Researcher: The target is an iron-only hydrogenase system regulator from Bacillota, possibly just one domain of it.

Its sequence is: MREYNIMAVLINHRSKKAPTVQEVLTKHGCSIKMRLGLHDAGDVCSEEGLVLLQLVGDKSDIKALEDELNGIEGVKAKTMNITAD

The starting nanobody is: EVQLVESGGGVVQPGGSLRLSCAASGFTIRSYYLYWYRQAAGIERELIASILLSGTTIYVDSVKGRFTISRDNSENTMYLQMNSLRAEDTGLYYCTARKPGAPIGSGNRGGSYWGQGTLVTVSS

Predicted complex (target, then binder):
């Protein structure tokens, strides 16, 4: 069975919070297979950002990443689990 | 030999306070990511607080404003100050340390080293 874990991370105050978010992502780097960053194009330096992650590893490791990101003020992370059945 | 030893657990009434200690030997905590996890009966371990290498502290929502994680590099010890304790805080509390770059998926809870746990019971 194929299983995919996708996490969306919404970041407010991106200029202030990006270093902390980056440190958390680096800490969990072995669980992150793919990382895609999105922000408003055309709006100069929008403080709102979206990061999409494809995750691998134990459910507990994925939960720890989600919980740690949500512990940062202005950050919301949610994980979607999709199976190919 | 590397060890993490938790202490400070006990029985406390709701609204009370406890201070947990996590003494490290065999490595220097300054260069590790540090965490507190807890486990209630029948539930998987959950992260409750962490210290990043930058010194930034992160808390899950259920403990924000009530718990404070800290470290004392000179004593090679991490602490968890727990205030305004509630019945749902009851559980086995673990400290853990993870070396930067350590692989995940070894079967440990996100780290290289774990303590054996200290029990916290909040009962009226």
């Amino acid at each position: 069975m194929r299983e995919y874990n996708i996490m969306a991370v919404l970041i407010n105050h991106r200029s202030k919070k990006a270093p902390t978010v980056q440190e958390v992502l680096t800490k969990h780097g072995c669980s992150i297979k793919m990382r895609l960053g999105l922000h408003d194009a055309g709006d100069v330096c929008s403080e709102e950002g979206l990061v999409l992650l494809q995750l691998v590893g134990d459910k507990s490791d994925i939960k720890a990443l989600e919980d740690e990101l949500n512990g940062i003020e202005g950050v919301k992370a949610k994980t979607m689990n999709i199976t190919a059945d | 030999e590397v060890q993490l030893v938790e202490s400070g657990g006990g029985v406390v009434q709701p609204g009370g306070s406890l201070r947990l200690s996590c003494a490290a030997s065999g490595f220097t905590i300054r260069s590790y990511y540090l965490y507190w996890y807890r486990q209630a009966a029948g539930i998987e371990r959950e992260l409750i607080a962490s210290i990043l290498l930058s010194g930034t502290t992160i808390y899950v929502d259920s403990v924000k404003g009530r718990f404070t994680i800290s470290r004392d590099n000179s004593e090679n010890t991490m602490y968890l100050q727990m205030n305004s304790l509630r019945a749902e805080d009851t559980g086995l509390y673990y400290c853990t340390a993870r070396k930067p770059g350590a692989p995940i998926g070894s079967g440990n809870r996100g780290g290289s080293y774990w303590g054996q746990g200290t029990l916290v019971t909040v009962s009226s």

Where do they meet?

Modeller: On a mostly helical site, with the target's Glu23, Val24 and Lys27 in one stretch and its Asp61, Glu68, Gly71 and Ile72 in another. Numbering is sequential along each chain, with no antibody scheme. The structures are predicted, and every binding outcome is inferred from them rather than measured. Each round edits the incumbent, the best nanobody so far.

Researcher: What does Y33E+Y59R do? The nanobody's Tyr33, in CDR1, rests against target Lys27, and Tyr59, in CDR2, grazes target Gly71.

Modeller: Predicted binding stays about the same. Both contacts persist, so position 33 apparently needs no ring to lie against that lysine.

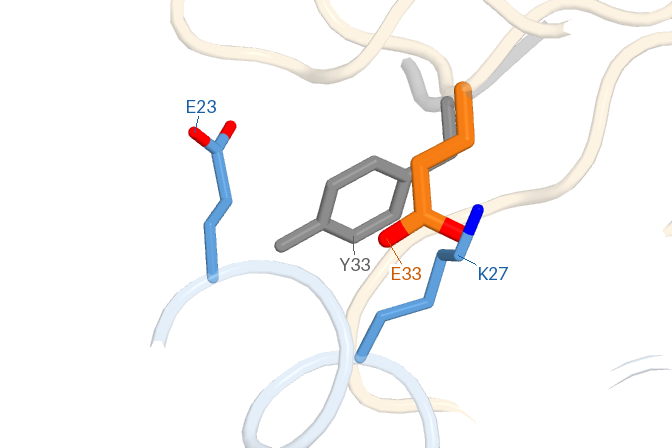
Y33E beside target Glu23 and Lys27, with the old side chain gray, the new one orange and target residues blue. In every panel, a dashed line is a polar contact in that particular model; the text counts only contacts that most of the models share.

Researcher: And Y35W+S50R? Tyr35 in CDR1 packs against and hydrogen-bonds to target Lys27, while Ser50 in CDR2 hydrogen-bonds to target Glu68.

Modeller: The pair is predicted to diminish binding. No reliable pose emerges. Both side chains grow, so crowding is plausible, but neither can be singled out.

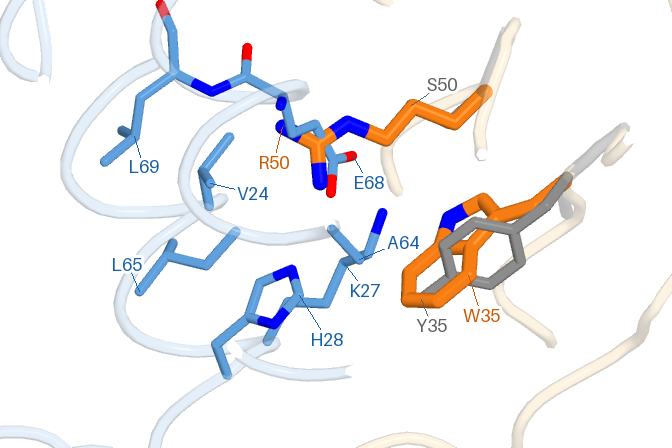
Y35W+S50R overlaid on the earlier pose, near target Lys27, His28 and Glu68.

Researcher: S50G+L52N changes that same serine, along with CDR2's Leu52, which lies against target Glu23 and Val24.

Modeller: This is also predicted to diminish binding, and the nanobody's placement is uncertain. Glycine has no hydroxyl to offer, and polar asparagine probably suits the target's valine less than leucine does.

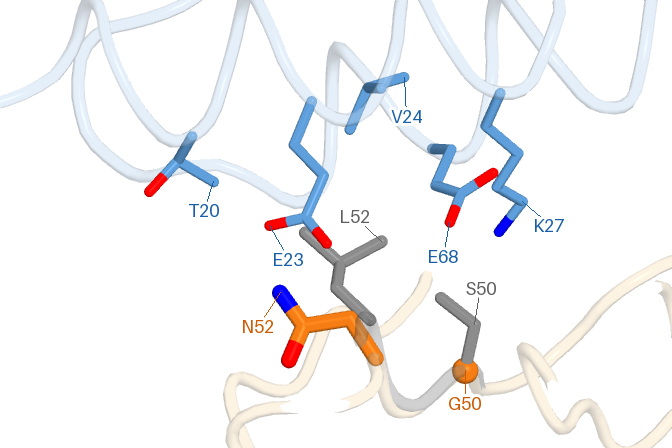
S50G+L52N overlaid on the earlier pose, near target Glu23, Val24 and Glu68.

Researcher: What about Y33W+R109N? Tyr33 leans on target Lys27, and CDR3's Arg109 just reaches target Asp61.

Modeller: Computed binding hardly moves. Trp33 keeps the packing and adds a hydrogen bond to target Glu23, while Asn109 brushes target Ser60 and Ala64. An added bond evidently doesn't guarantee a gain.

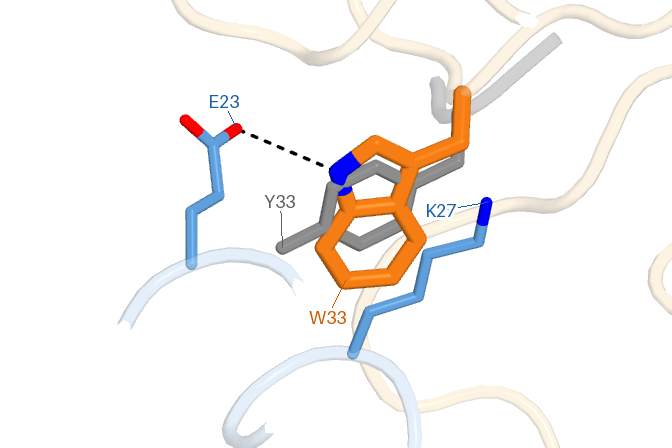
Y33W beside target Glu23 and Lys27.

Researcher: In L53K+Y59F, CDR2's Leu53 starts with a backbone hydrogen bond to target Glu23, and Tyr59 with its light touch on target Gly71.

Modeller: Binding is predicted to hold level. Both contacts remain, as backbone bonds often do when a side chain changes. The nanobody's Arg98 also gains a salt bridge to target Asp61, without evident benefit.

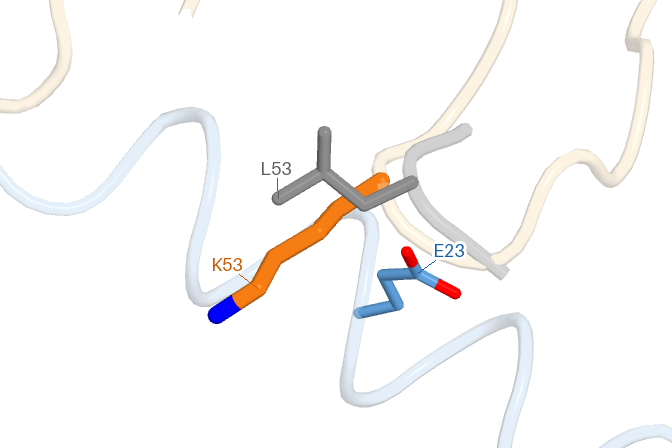
L53K beside target Glu23.

Researcher: How does R98A+I104L fare? In CDR3, Arg98 hydrogen-bonds to the backbone of target Lys27, and Ile104 sits against target His28 and Cys30.

Modeller: It is predicted to boost binding, and becomes the incumbent. Ala98 has no lasting contact, while the backbone of Leu104 bonds to target Asp61. The loop may settle more favorably against that aspartate, though either edit could be responsible.

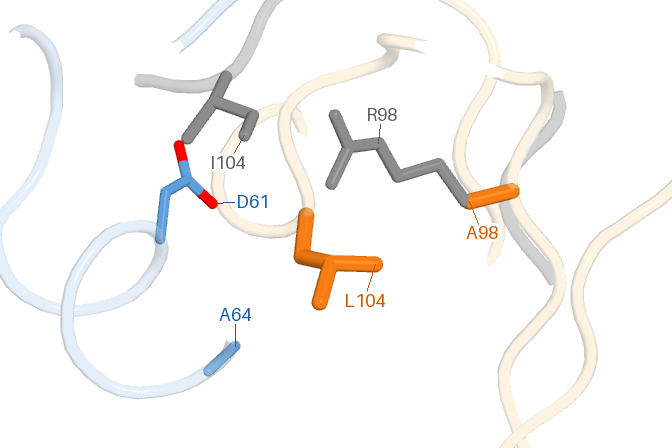
R98A+I104L near target Asp61 and Ala64, with the old binder overlaid on the new pose.

Researcher: Then Y35L+G105R? Tyr35 now simply rests on target Lys27, and the backbone of CDR3's Gly105 bonds to target Asp61.

Modeller: There is little change in predicted binding. Leu35 keeps the packing. Arg105 trades the backbone bond for packing and a salt bridge with target Asp58, perhaps an even exchange.

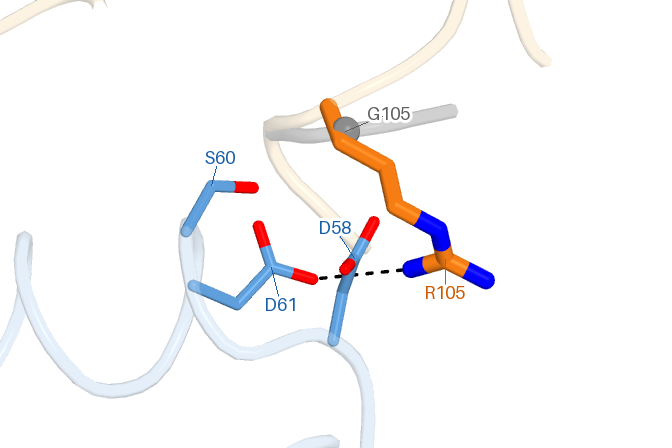
G105R beside target Asp58, Ser60 and Asp61.

Researcher: What of S50D+L52I, where Ser50 bonds to target Glu68 and Leu52 covers target Glu23 and Val24?

Modeller: Together they are predicted to diminish binding, leaving no dependable pose. Aspartate would put a negative charge beside the target's glutamate, and isoleucine, branching nearer the backbone, may fit differently.

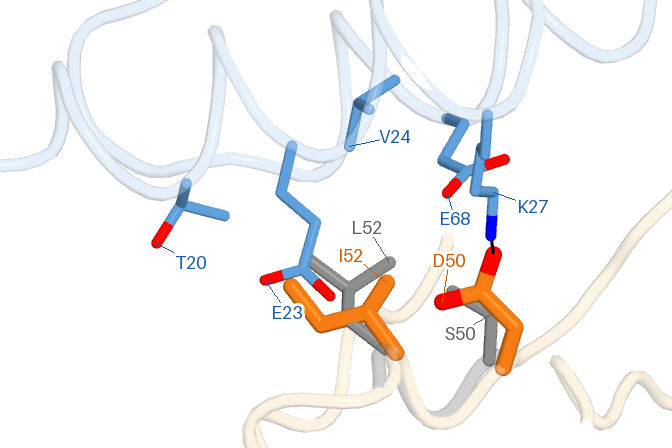
S50D+L52I near target Glu23, Val24 and Glu68.

Researcher: S50R+I58L changes the serine together with CDR2's Ile58, which nestles against target Glu68, Gly71 and Ile72.

Modeller: That is predicted to diminish binding sharply. The new contacts can't be assigned with confidence. Arginine complements glutamate in charge but may be too bulky here, and leucine may not reproduce isoleucine's fit.

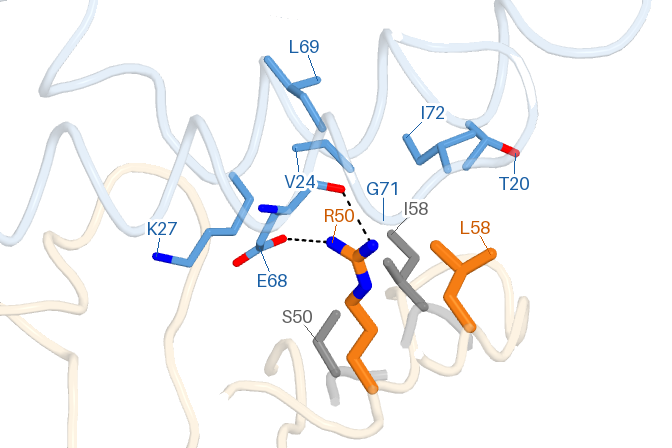
S50R+I58L near target Glu68, Gly71 and Ile72.

Researcher: And Y33F+S106R? Tyr33 now touches target Glu23 and Lys27, while CDR3's Ser106 has no stable partner.

Modeller: Expected binding is essentially unchanged. Phe33 keeps both contacts, suggesting that the ring suffices, and Arg106 finds no lasting partner either.

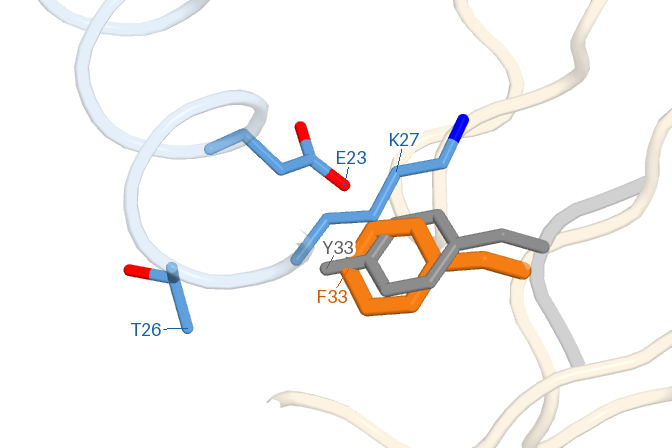
Y33F beside target Glu23, Thr26 and Lys27.

Researcher: What happens with T56V+G105S? Thr56 in CDR2 skims target Thr20, and Gly105 has its backbone bond to target Asp61.

Modeller: These edits are predicted to boost binding, and both carry forward. Val56 still only skims the threonine. Ser105 keeps the backbone bond, adds a side-chain bond to target Asp61 and packs against target Asp58. That double hold is the likelier explanation, though the serine edit isn't isolated.

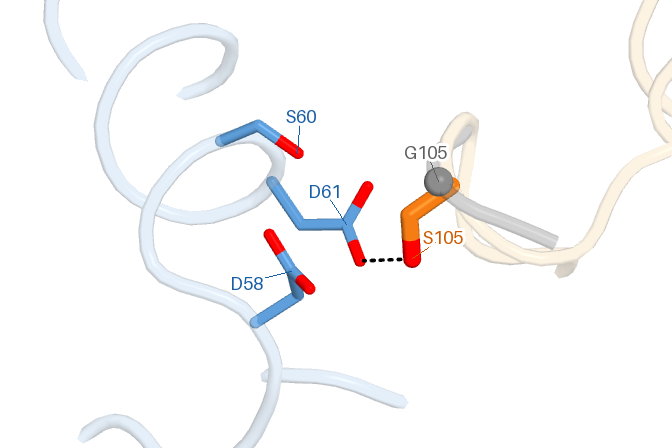
G105S beside target Asp58, Ser60 and Asp61.

Researcher: Take Y35W+P103E. In this incumbent, Tyr35 contacts target Lys27 and Glu68, and CDR3's Pro103 rests on target Cys30.

Modeller: It is predicted to diminish binding greatly. Trp35 stays on target Lys27 and bonds to Glu68, but Glu103 has no steady contact and the pose shifts. The nanobody's Arg109 gains packing on target Ser60, while its Tyr33 leaves target Glu23, and its Gly101 and Leu104 lose backbone bonds to target Lys27 and Asp61, respectively. A larger ring or the loss of proline's rigidity could be displacing CDR3.

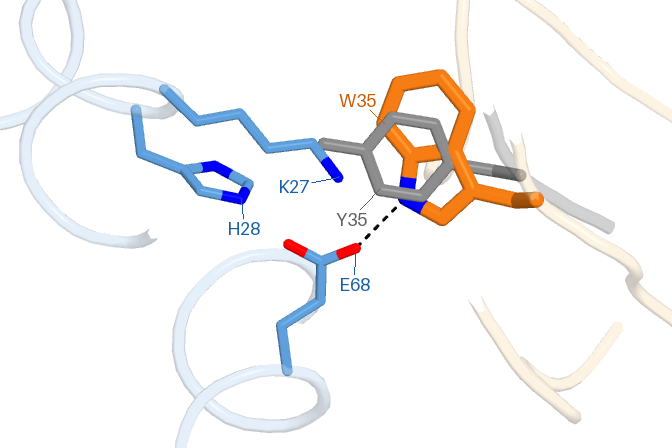
Y35W beside target Lys27, His28 and Glu68.

Researcher: And L53I+I58T? Leu53 bonds through its backbone to target Glu23, and Ile58 lies across target Glu68, Gly71 and Ile72.

Modeller: Predicted binding is strongly diminished, with no trustworthy pose. Threonine offers less nonpolar surface for packing, and isoleucine at 53 might disturb the loop's backbone.

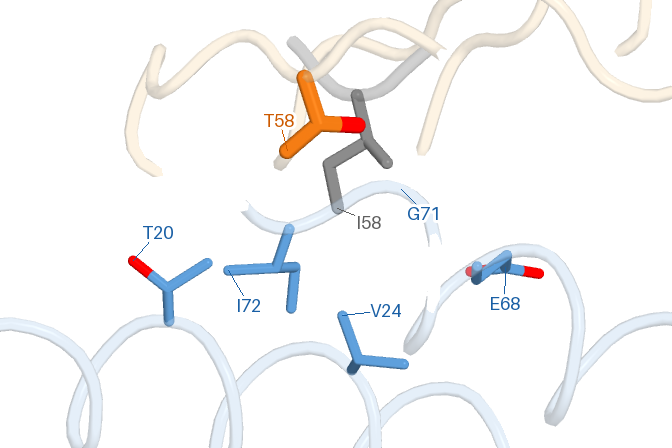
I58T near target Glu68, Gly71 and Ile72.

Researcher: L52V+L53D changes two neighbors, one packed against target Glu23 and Val24, the other backbone-bonded to that glutamate.

Modeller: This too is predicted to diminish binding substantially, and the pose is unresolved. Valine may fall short of leucine's reach, while aspartate could repel the target's glutamate.

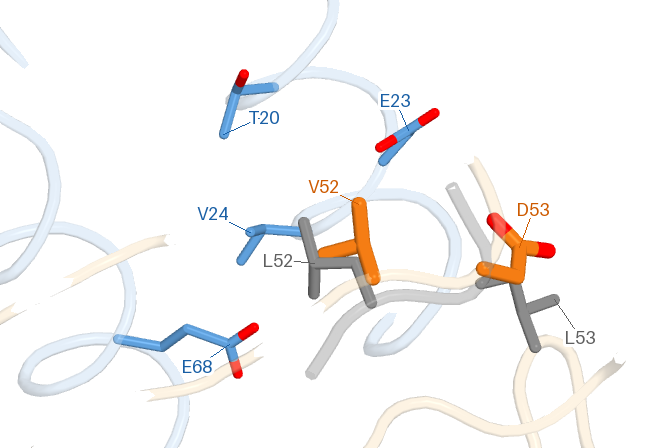
L52V+L53D near target Glu23 and Val24.

Researcher: What about P100A+S112T in CDR3? Pro100 grazes target Lys27, and Ser112 makes no consistent contact.

Modeller: The pair is predicted to boost binding, giving a new incumbent. Ala100 brushes target Thr26 and Lys27, and Thr112 remains unengaged. Elsewhere, the nanobody's Tyr33 gains a bond to the backbone of target Glu23, and its Pro103 leaves target Cys30. The loop may relax, but the contacts don't clearly explain the gain.

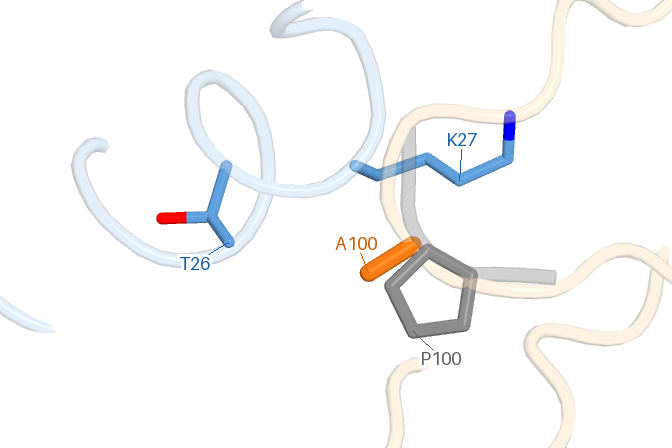
P100A beside target Thr26 and Lys27.

Researcher: How about S54R+V56K? CDR2's Ser54 bonds to target Glu23 through both backbone and side chain, and Val56 lightly touches target Thr20.

Modeller: Modelled binding is greatly diminished. Arg54 keeps the backbone bond but swaps the side-chain bond for packing, and Lys56 stays peripheral. The nanobody's Tyr35 gains a bond to target Lys27 but leaves target Glu68, while its Tyr33 and Ala102 lose bonds to target Glu23 and Lys27, respectively. Added positive charge seems a poor substitute for a well-placed hydroxyl.

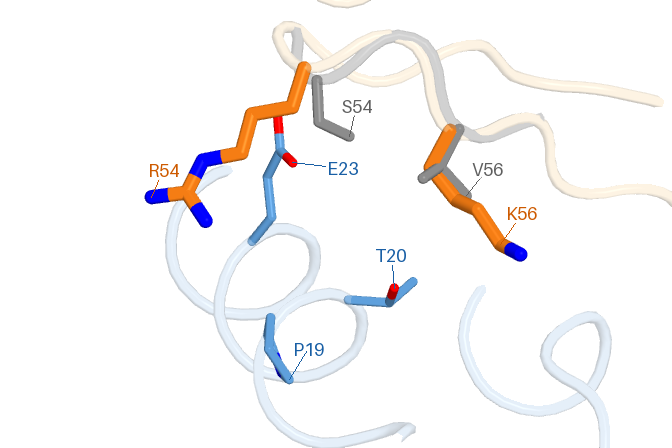
S54R+V56K beside target Pro19, Thr20 and Glu23.

Researcher: S54P+S105R replaces the serines that bond doubly to target Glu23 and Asp61, the second also touching target Asp58.

Modeller: That is predicted to diminish binding steeply. Pro54, lacking both a hydroxyl and an amide hydrogen, merely rests on target Glu23, and the nanobody's Tyr33 loses its bond there too. Arg105 gives up target Asp61 while packing and forming a salt bridge with target Asp58. The lost hydrogen bonds probably outweigh that bridge.

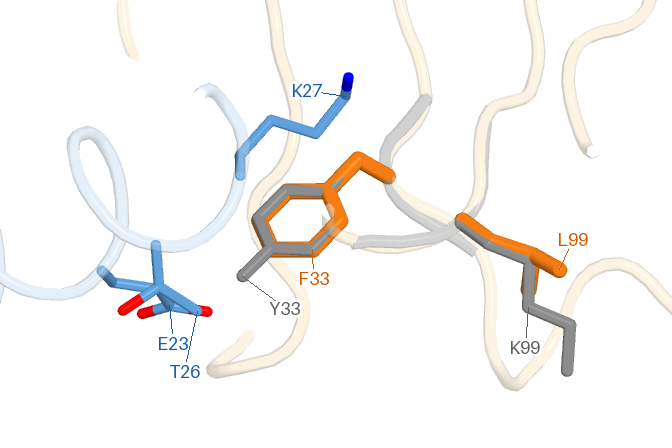
Y33F+K99L beside target Glu23, Thr26 and Lys27.

Researcher: That skips a round. Before S54P+S105R comes Y33F+K99L, on the same incumbent. Tyr33 packs against target Glu23 and Lys27 and bonds to the glutamate's backbone, while CDR3's Lys99 just reaches target Lys27.

Modeller: Y33F+K99L does come first, and it leaves predicted binding about level. Phe33 keeps the packing without the bond, and Leu99 stays marginal, so the tyrosine's hydroxyl seems dispensable. That points to the serines' own bonds as the likelier cost in S54P+S105R.

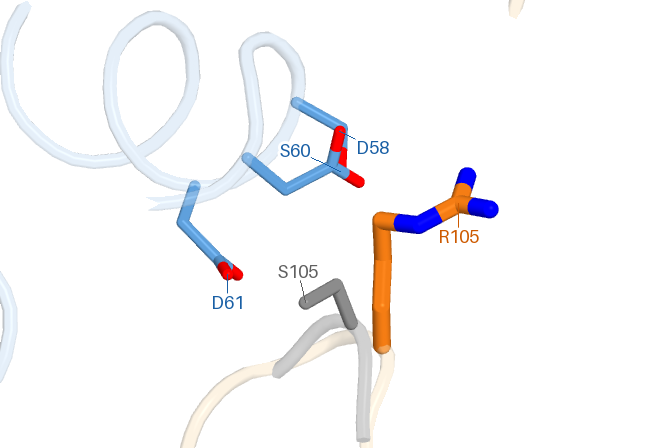
S105R beside target Asp58, Ser60 and Asp61.

Researcher: And Y33K+S50G? Tyr33 has those same contacts, and Ser50 bonds to target Glu68.

Modeller: The combination is predicted to diminish binding severely, with no credible pose. Glycine again removes the hydroxyl, and lysine may be repelled by target Lys27.

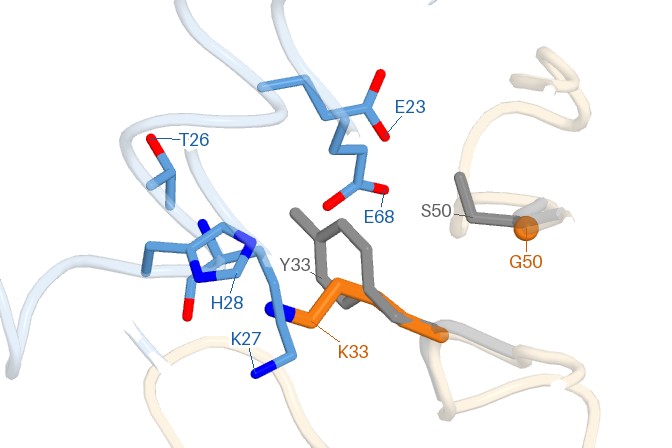
Y33K+S50G overlaid on the earlier pose, near target Glu23, Lys27 and Glu68.

Researcher: Which design stands best overall?

Modeller: The one carrying T56V+R98A+P100A+I104L+G105S+S112T. These edits are predicted to boost binding greatly over the start, with moderate confidence in the modelled interface.

Its sequence is: EVQLVESGGGVVQPGGSLRLSCAASGFTIRSYYLYWYRQAAGIERELIASILLSGVTIYVDSVKGRFTISRDNSENTMYLQMNSLRAEDTGLYYCTAAKAGAPLSSGNRGGTYWGQGTLVTVSS

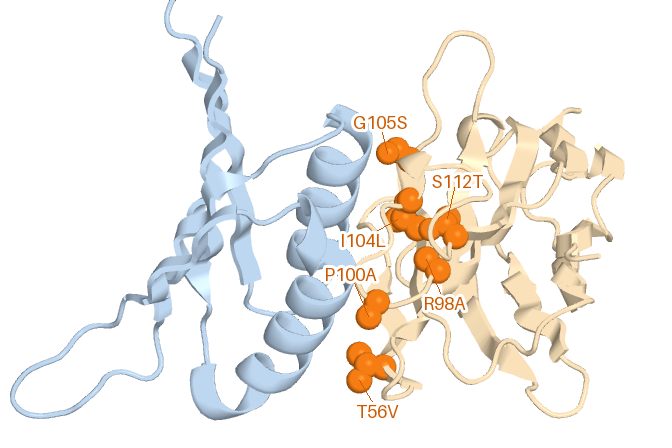
The whole final complex, with the target pale blue, the binder pale orange and side chains that differ from the start as orange spheres.

Researcher: So what does this target want from a binder?

Modeller: The predictions favor small hydrogen-bond donors facing its acidic residues: nanobody Ser50 at target Glu68, Ser54 at target Glu23 and Ser105 at target Asp61. They favor keeping the nanobody's nonpolar Leu52 against target Val24 and its Ile58 against target Gly71 and Ile72, with CDR3's backbone bonding to target Lys27 and Asp61. Nanobody positions 33 and 35 pack against target Lys27 and allow some variety, with aromatics or glutamate at 33 and tyrosine or leucine at 35.

Because the edits come in pairs, individual blame is tentative. Still, the predictions argue against replacing the nanobody's Ser50, Ser54, Leu52 or Ile58, and against lysine at 33, tryptophan at 35, aspartate or isoleucine at 53, and glutamate at 103. At this acidic site, they favor close fit and well-placed hydroxyls over added positive charge.